# Mutating a helical minibinder against a thioesterase hotdog domain

The starting design was an 84-residue helical minibinder that lay against an acyl-ACP thioesterase N-terminal hotdog domain-containing protein from Solirubrobacterales.

Target: MFTQEMRPGLADCAPSGRIRLDALARWQQDIAYADVEDAGLAHSAVWVVRRTRLRVTRFPRFAERCTLQTFCSGFGRMWAERRTAFGRDGVPGSDVEAVSLWVHLDPVSRQPVQFSEAELAAYAQAAAGRKIRARLKHPSPGAADQLSRWTFRATERDLAGHVNNAAYWQPLEEELLTSDGDPDRLDAEIEFRTPSQPGEKLVLGAGPRRWIVAPEGEVHASVALRDHAARIR

Starting binder: MEEKVSVEQLLELIELLKELVEDIEDKGKNDVREEVMDIAEIFIFFIRQIIHNNNVVKSDQVIKMIKFFIEVVKEVVEEFEEEQ

Structure prediction before any mutation:
């Protein structure tokens, strides 16, 4: 397993001192790329994330030392599941577990392709022969209500030329900061349906579900909120 | 010859292929069906990216992607038959 130490910085945290959801999502992306680089495979593929689940039993706080561990936990023909656990030295268990699905692309053709022997040699042992499904499962918005508008800024575009997937956690984070108080746990999943460019989006909602959509209706991301224990303030 | 096959026609073809696979109704074919459905969802996602990134659809890129999808499906079926 690849391990990296990280600490929530001032800009990673909510006013209460807990790490924000978008920072957690960014960290799990960053360690995934660090793991690939450590294996000497930084140029072997392009990776596209299709979904991420964050299961938080305790939010890391400002300046706490976090030990992150990450590994490929399962494979399909041209996709992989990655698990990342966030812990504290001397404390059993995980504070956060992130599980993400990544599609494997050829770096030149940008087509989905099978894994190379070098990639399998580097990653497959931790997967232990587990096969995973790549199908996305969240429903379409249907009759969902428009809850708000959300503007992604130019500063949120990344190297792939689109809004970075970690930024899609920001609308849910905004809700946590403004309505149910500071959360002490959360279990949420985002499916990334269509990349977006900076600019105005709509946030639709129905019960525990949210959709981030273009003004003309295209779904960029869908959010399933499975659990949280936030109170106003 | 259809020099400029519409994007809509190509997406309809992919959906038809998914429907045909879904109609396979035996135990071994359920495993093939599920893997093909996973692969199809991925290819549809990338075909949509080609469409959104171009004002004029580059049918060669889309056709190449569909041909590759068909090749992958053949491989899945062949692997399943070898396991029988």
């Amino acid at each position: 397993m690849f391990t990296q130490e990280m600490r929530p910085g001032l800009a990673d945290c909510a006013p209460s001192g807990r790490i924000r959801l978008d920072a957690l999502a960014r960290w799990q992306q960053d360690i995934a790329y660090a793991d690939v680089e450590d294996a000497g495979l930084a140029h072997s593929a392009v990776w596209v994330v299709r979904r991420t689940r964050l299961r938080v039993t305790r939010f890391p706080r400002f300046a706490e030392r976090c030990t992150l561990q990450t590994f490929c936990s399962g494979f399909g023909r041209m996709w992989a599941e990655r698990r990342t656990a966030f812990g504290r030295d001397g404390v059993p268990g995980s504070d956060v577990e992130a599980v993400s699905l990544w599609v494997h692309l050829d770096p030149v053709s940008r087509q989905p392709v099978q894994f190379s022997e070098a990639e399998l040699a580097a990653y497959a042992q931790a997967a232990a022969g587990r096969k995973i499904r790549a199908r996305l499962k969240h429903p379409s918005p249907g009759a969902a209500d428009q809850l708000s508008r959300w503007t992604f800024r130019a500063t949120e575009r990344d190297l792939a030329g689109h809004v970075n997937n970690a930024a899609y956690w920001q609308p849910l984070e905004e809700e946590l900061l403004t309505s149910d108080g500071d959360p002490d746990r959360l279990d949420a999943e985002i499916e990334f349906r269509t990349p977006s460019q900076p600019g105005e989006k709509l946030v639709l909602g129905a019960g525990p579900r949210r959709w981030i959509v273009a003004p003309e209706g295209e779904v960029h991301a869908s959010v399933a909120l499975r659990d949280h224990a936030a109170r106003i303030r | 010859m259809e020099e400029k096959v519409s994007v809509e026609q190509l997406l309809e073809l992919i959906e038809l292929l998914k429907e045909l696979v879904e109609d396979i109704e035996d135990k071994g074919k359920n495993d093939v069906r599920e893997e093909v459905m996973d692969i199809a969802e991925i290819f549809i996602f990338f075909i949509r990216q080609i469409i959104h990134n171009n004002n004029v659809v580059k049918s060669d890129q889309v056709i190449k992607m569909i041909k590759f999808f068909i090749e992958v499906v053949k491989e899945v079926v062949e692997e399943f038959e070898e396991e029988q």

Binder helix 2 made most of the contacts. Its acidic residues met target R77, R133 and R135, while I42, F45 and F46 covered a patch including target V48, W79, V103 and P112. Helix 3 rested alongside, against target R77, M78 and Q111.

All structures and binding effects here were computed, not measured. Each candidate was compared with the parent sequence, meaning the best design up to that point.

## E34A+D38E+F45W

Binder E34 and D38 had formed salt bridges with target R135 and R133, respectively, and F45 had touched target V48, R50, R193 and P195. Per the model, binding moved downward. No reliable pose emerged, so contacts could not explain the loss.

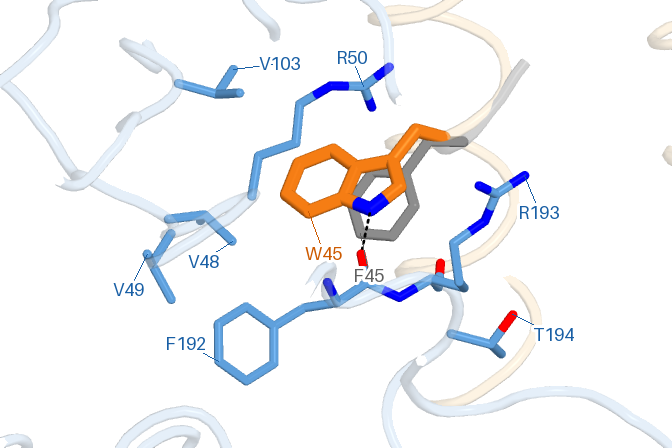
F45W near target V48, R50 and R193, with the old side chain gray, the new one orange and target residues blue. Only one of the repeated predictions is pictured each time, with dashes for its possible hydrogen bonds; the description keeps to bonds found in a majority of the models.

## E34L+F46Y+E75Y

Binder E34 had contacted target R133 and R135, F46 had covered target V48, V103, L105 and P112, and E75 had hydrogen-bonded to target Q114. With these mutations in place, predicted affinity was about the same, and the parent stayed. L34 touched target R133, Y46 lay along target R110, Q111 and P112, and Y75 met target R77. New packing may have offset the lost polar contacts.

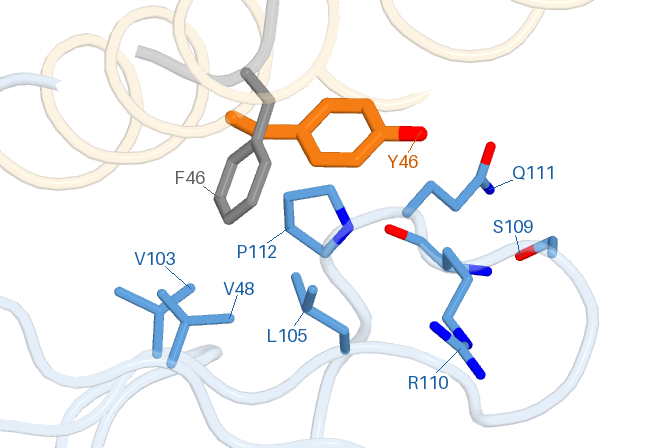
F46Y with target V48, V103, L105 and the S109 to P112 loop.

## V21I+I42V+F43Y

Binder V21 had no lasting target contact, I42 had touched target W79, V103, P112 and A134, and F43 had met target M78 and P112. Bearing these mutations, the binder was predicted to bind more strongly, and it became the parent sequence.

I21 stayed off the target, V42 gave up target A134, and Y43 retained target P112. Binder E41 gained a salt bridge to target R50. A smaller residue at 42 may have let the helix settle, though no mutation was tested alone.

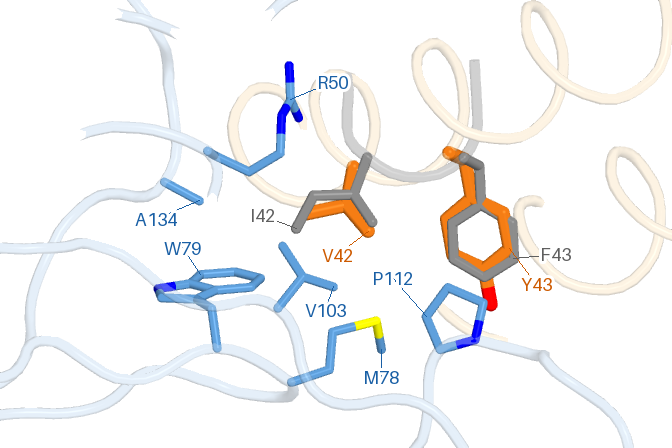
I42V+F43Y among target M78, W79, V103 and P112.

## D38E+E41D

Binder D38 had paired with target R133 and hydrogen-bonded to the backbone of target A134 and R135, while E41 had paired with target R50. Put simply, these mutations made the binder stick far less tightly in the model.

E38 lost the bond to the target R135 backbone, and D41 paired with that arginine instead of target R50. Both charges were preserved, so side-chain length probably mattered at one or both positions.

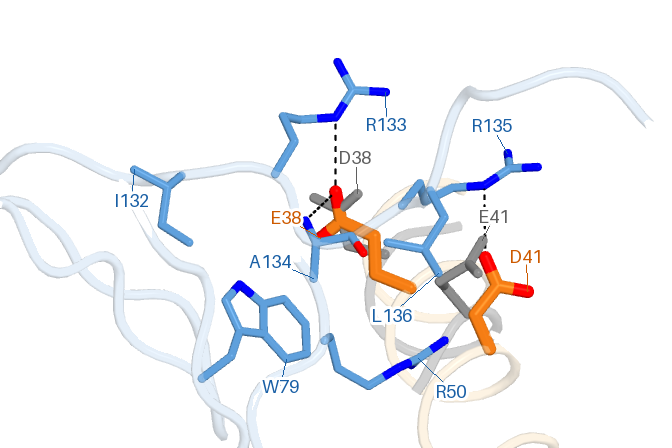
D38E+E41D beside target R50 and R133 to L136.

## F46Y

Binder F46 had sat on target V48, V103, L105 and P112. For this variant, the predicted strength of binding grew, and the mutation was carried forward.

Y46 lay along target R110, Q111 and P112, and binder E25 and E41 gained salt bridges to target R135. Tyrosine's hydroxyl plausibly suited the polar loop better than the hydrophobic patch. In the earlier background, E34L and E75Y may have masked this benefit.

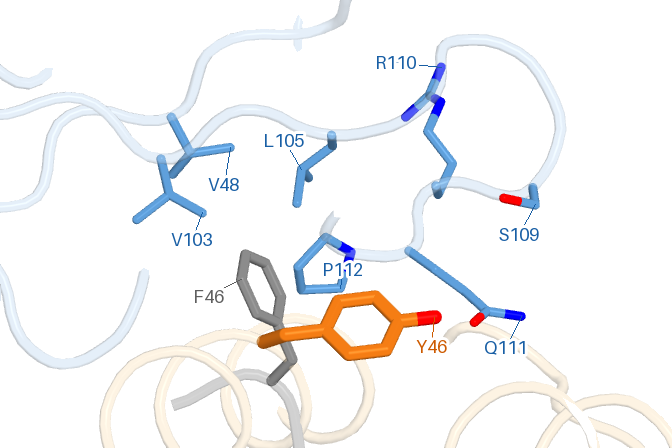
F46Y between target V48, V103 and L105 and the R110 to P112 loop.

## E25D

Binder E25 had reached from helix 1 to pair with target R135. Modelled binding moved sharply downward from the parent's. D25 held no lasting contact, and binder E41 also lost its bridge to target R135. Aspartate, one methylene shorter, probably could not span the gap.

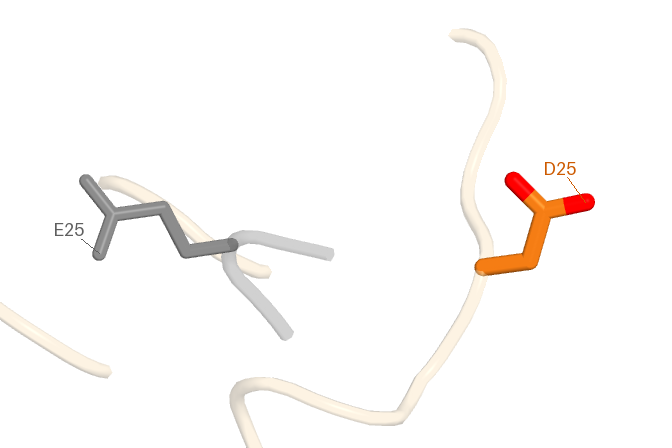
E25D, with the old binder overlaid on the new pose and no target residue close enough to draw.

## R48K+Q49L

Binder R48 had sat near the like charge of target R193, and Q49 had touched target P195. Once both mutations were in, predicted affinity was higher, making this the parent sequence.

K48 hydrogen-bonded to target T194, and L49 contacted target V48 as well as P195. Binder H52 and N53 added hydrogen bonds to target Q197 and A160, respectively. Reduced repulsion and better hydrophobic packing could both have contributed.

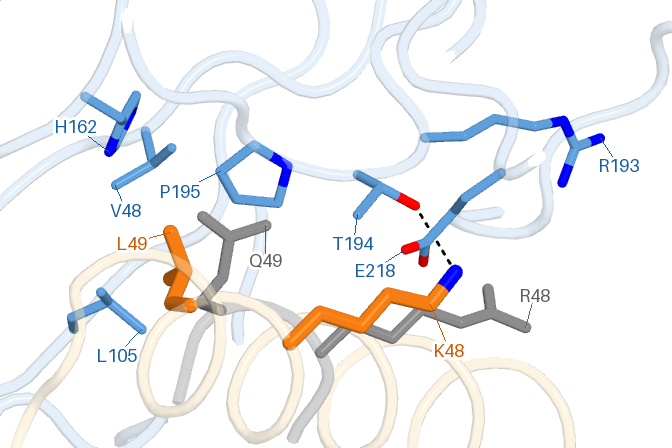
R48K+Q49L near target V48, R193, T194 and P195.

## V62M

Binder V62, in helix 3, had no consistent target contact. With this mutation, the binder was expected to bind with about the same strength, so valine stayed. M62 also missed the target, which likely explained the indifference.

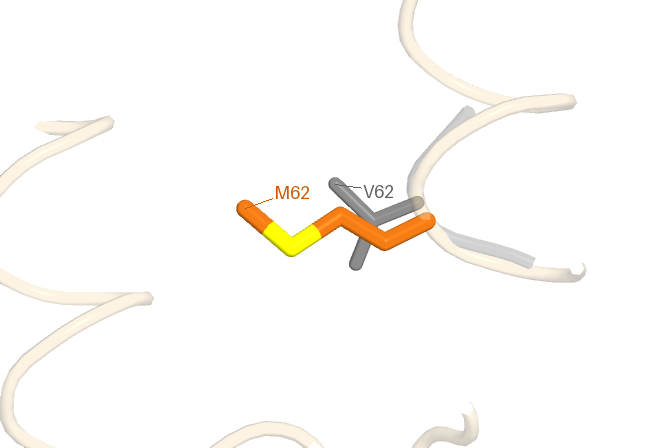
V62M, with no target residue near enough to show.

## E34N+N53D

Binder E34 had rested on target R133, and N53 had hydrogen-bonded to target H162, Q197 and the A160 backbone. The pair made the modelled binder stick less tightly.

N34 hydrogen-bonded to target R133, but binder M37 and E41 lost contacts with target R135. D53 kept only target H162, perhaps because aspartate lacks asparagine's hydrogen-bond donor.

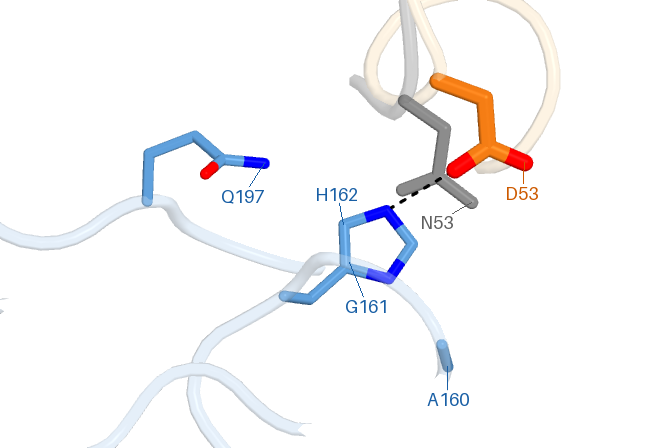
N53D beside target A160, H162 and Q197.

## E34N+F45L

Binder E34 had touched target R133, and F45 had covered target V48, R50 and P195. The predicted strength of binding shrank greatly. N34 stayed on target R133, while L45 traded target P195 for V103. Binder E25, M37 and E41 all lost contacts with target R135, suggesting that the grip on that loop had loosened.

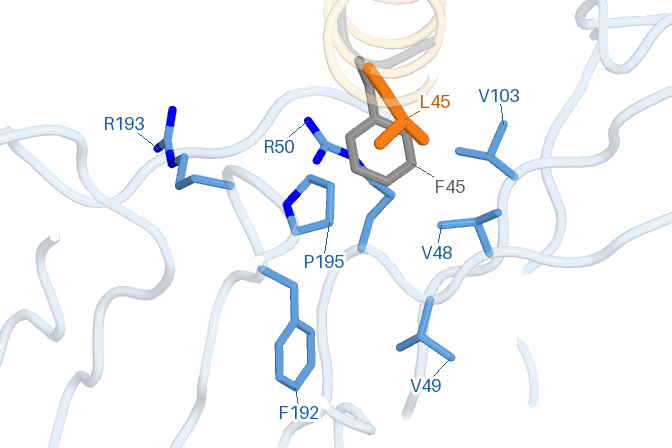
F45L among target V48, R50, V103 and P195.

## L49Q

Binder L49 had nestled against target V48 and P195. Per the model, restoring glutamine moved binding steeply downward.

Q49 kept only target P195, and binder K48 and N53 lost hydrogen bonds to target T194, A160 and H162. Leucine's hydrophobic packing apparently held this end of helix 2 in place, supporting a role for Q49L in the earlier gain.

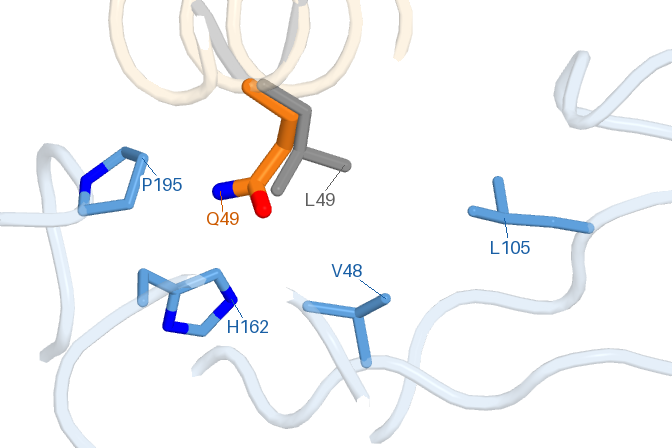
L49Q with target V48, L105, H162 and P195.

## E34N

Binder E34 had lain against target R133. With asparagine there, computed affinity was lower. N34 gained a hydrogen bond to that arginine, but binder M37 and E41 again lost contacts with target R135. Removing a negative charge beside two arginines probably cost more than the bond repaid.

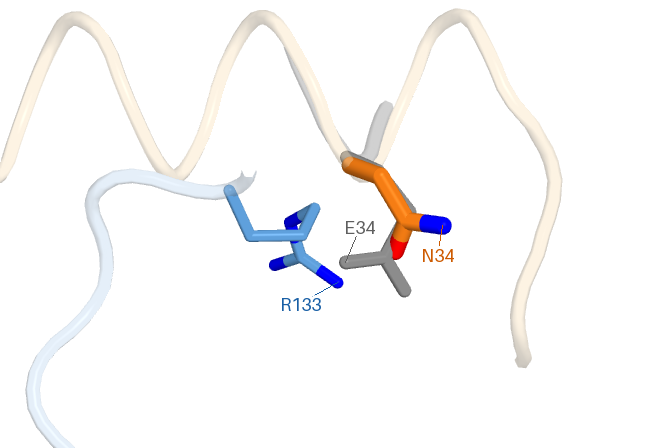
E34N next to target R133.

## L16Q+M37Q+E81K

Binder M37 had leaned on target R135, while L16 and E81 had no persistent target contact. Bearing all three mutations, the binder was predicted to bind much less strongly.

Q37 hydrogen-bonded to target R133 instead, binder E41 lost its links to target R135 and L136, and Q16 and K81 stayed clear. Methionine may have steadied the arginine, although a polar residue at 16 could also have disturbed the binder's fold.

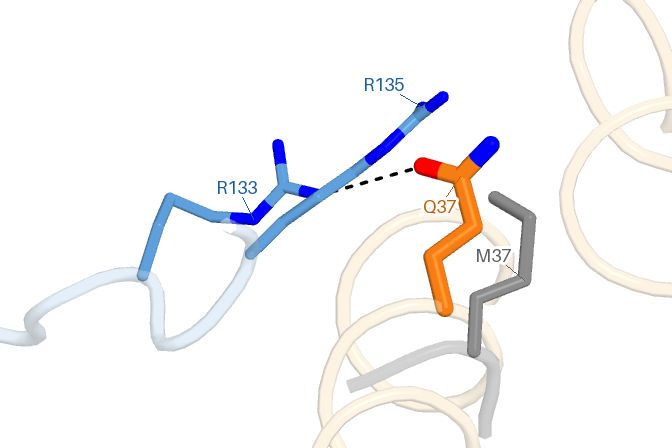
M37Q with target R133 and R135.

## V76T

Binder V76 had pressed against target R77. This mutation made the binder stick less tightly in the model. T76 lost that contact, and binder F68 and V72 lost target V113 and M78, respectively. Replacing a methyl with a hydroxyl likely weakened helix 3's nonpolar packing.

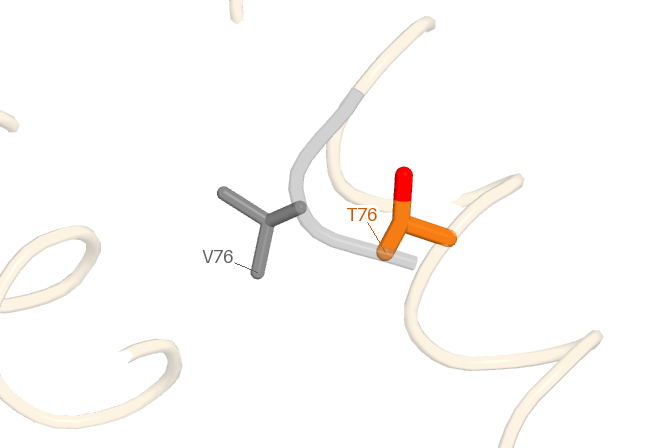
V76T, with the old binder superimposed on the new pose and no target residue within drawing range.

## L20I+E34N

Binder L20 had no regular target contact, and E34 had touched target R133. For this variant, predicted binding weakened. I20 stayed off the target, N34 hydrogen-bonded to target R133, and binder E41 lost its links to target R135 and L136. The result resembled E34N alone, with no evident rescue from L20I.

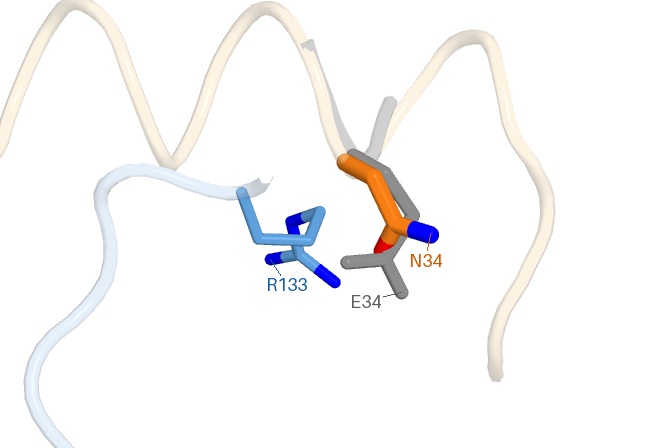
E34N alongside target R133.

## F45G+I47L+K64L

Binder F45 had covered target V48, R50 and P195, whereas I47 and K64 had no stable target contact. Modelled binding moved downward.

G45 only grazed target R50, L64 brushed target Q111, L47 stayed clear, and binder L49 lost target P195. Removing the ring was the likeliest cause, and glycine also tends to destabilize helices.

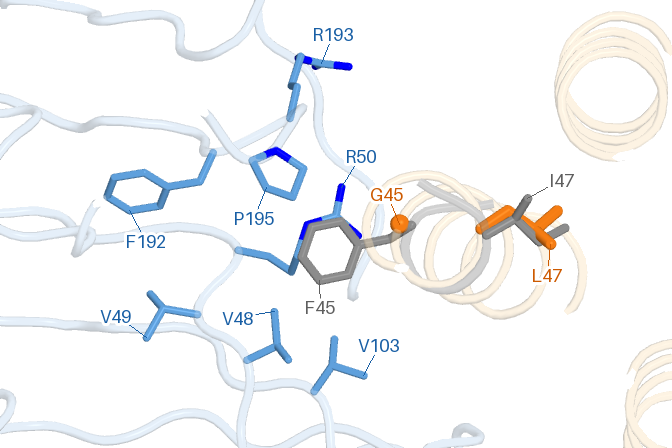
F45G+I47L near target V48, R50 and P195.

## F45L

Binder F45 had spanned target V48, R50 and P195. Once leucine replaced it, expected affinity was lower.

L45 again exchanged target P195 for V103, and binder E41 and N53 lost polar contacts. The smaller side chain probably seated the helix less well. The drop was milder than with E34N+F45L, consistent with both mutations carrying a cost.

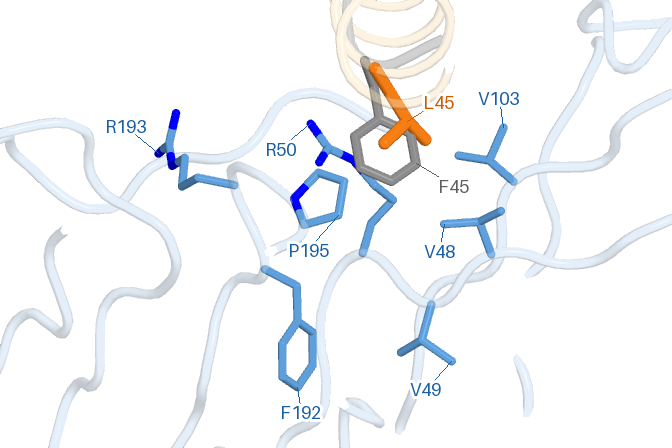
F45L with target V48, R50, V103 and P195.

## What the predictions favored

The best design carried V21I+I42V+F43Y+F46Y+R48K+Q49L. It was predicted to bind far better than the start, with a confidently modelled interface.

Final binder: MEEKVSVEQLLELIELLKELIEDIEDKGKNDVREEVMDIAEVYIFYIKLIIHNNNVVKSDQVIKMIKFFIEVVKEVVEEFEEEQ

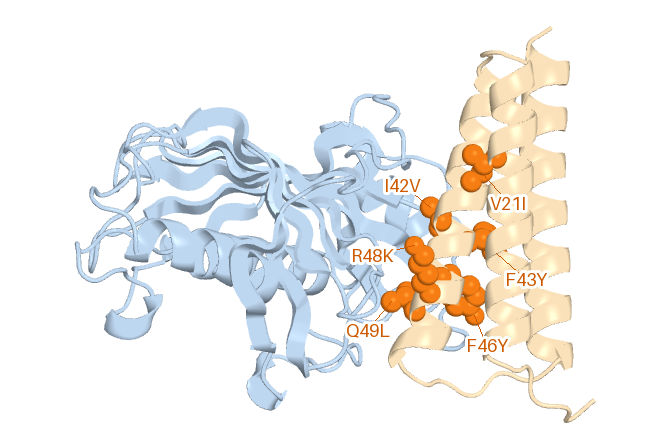
The final complex, with the target pale blue, the binder pale orange and mutated side chains as orange spheres.

The predictions favored acidic side chains of suitable reach around the target's arginines: binder E25 for R135, E34 and D38 by R133, and E41 for R50 and R135. Binder M37 also lay against target R135, while E35, E75 and E79 paired with target R77.

In the middle, they favored binder F45 and L49 over target V48 and P195, and Y46 along the target R110 to P112 loop. Binder V76 supplied nonpolar contact with target R77. Binder V42, Y43, K48 and the hydrogen-bonding N53 belonged to the best interface too, but were never tested singly.

The changes to avoid were shortening binder E25, swapping the lengths of D38 and E41 together, putting asparagine at 34, shrinking F45, and making 49 or 76 polar. Even conservative mutations at these positions could cost predicted affinity, often as neighboring contacts slipped.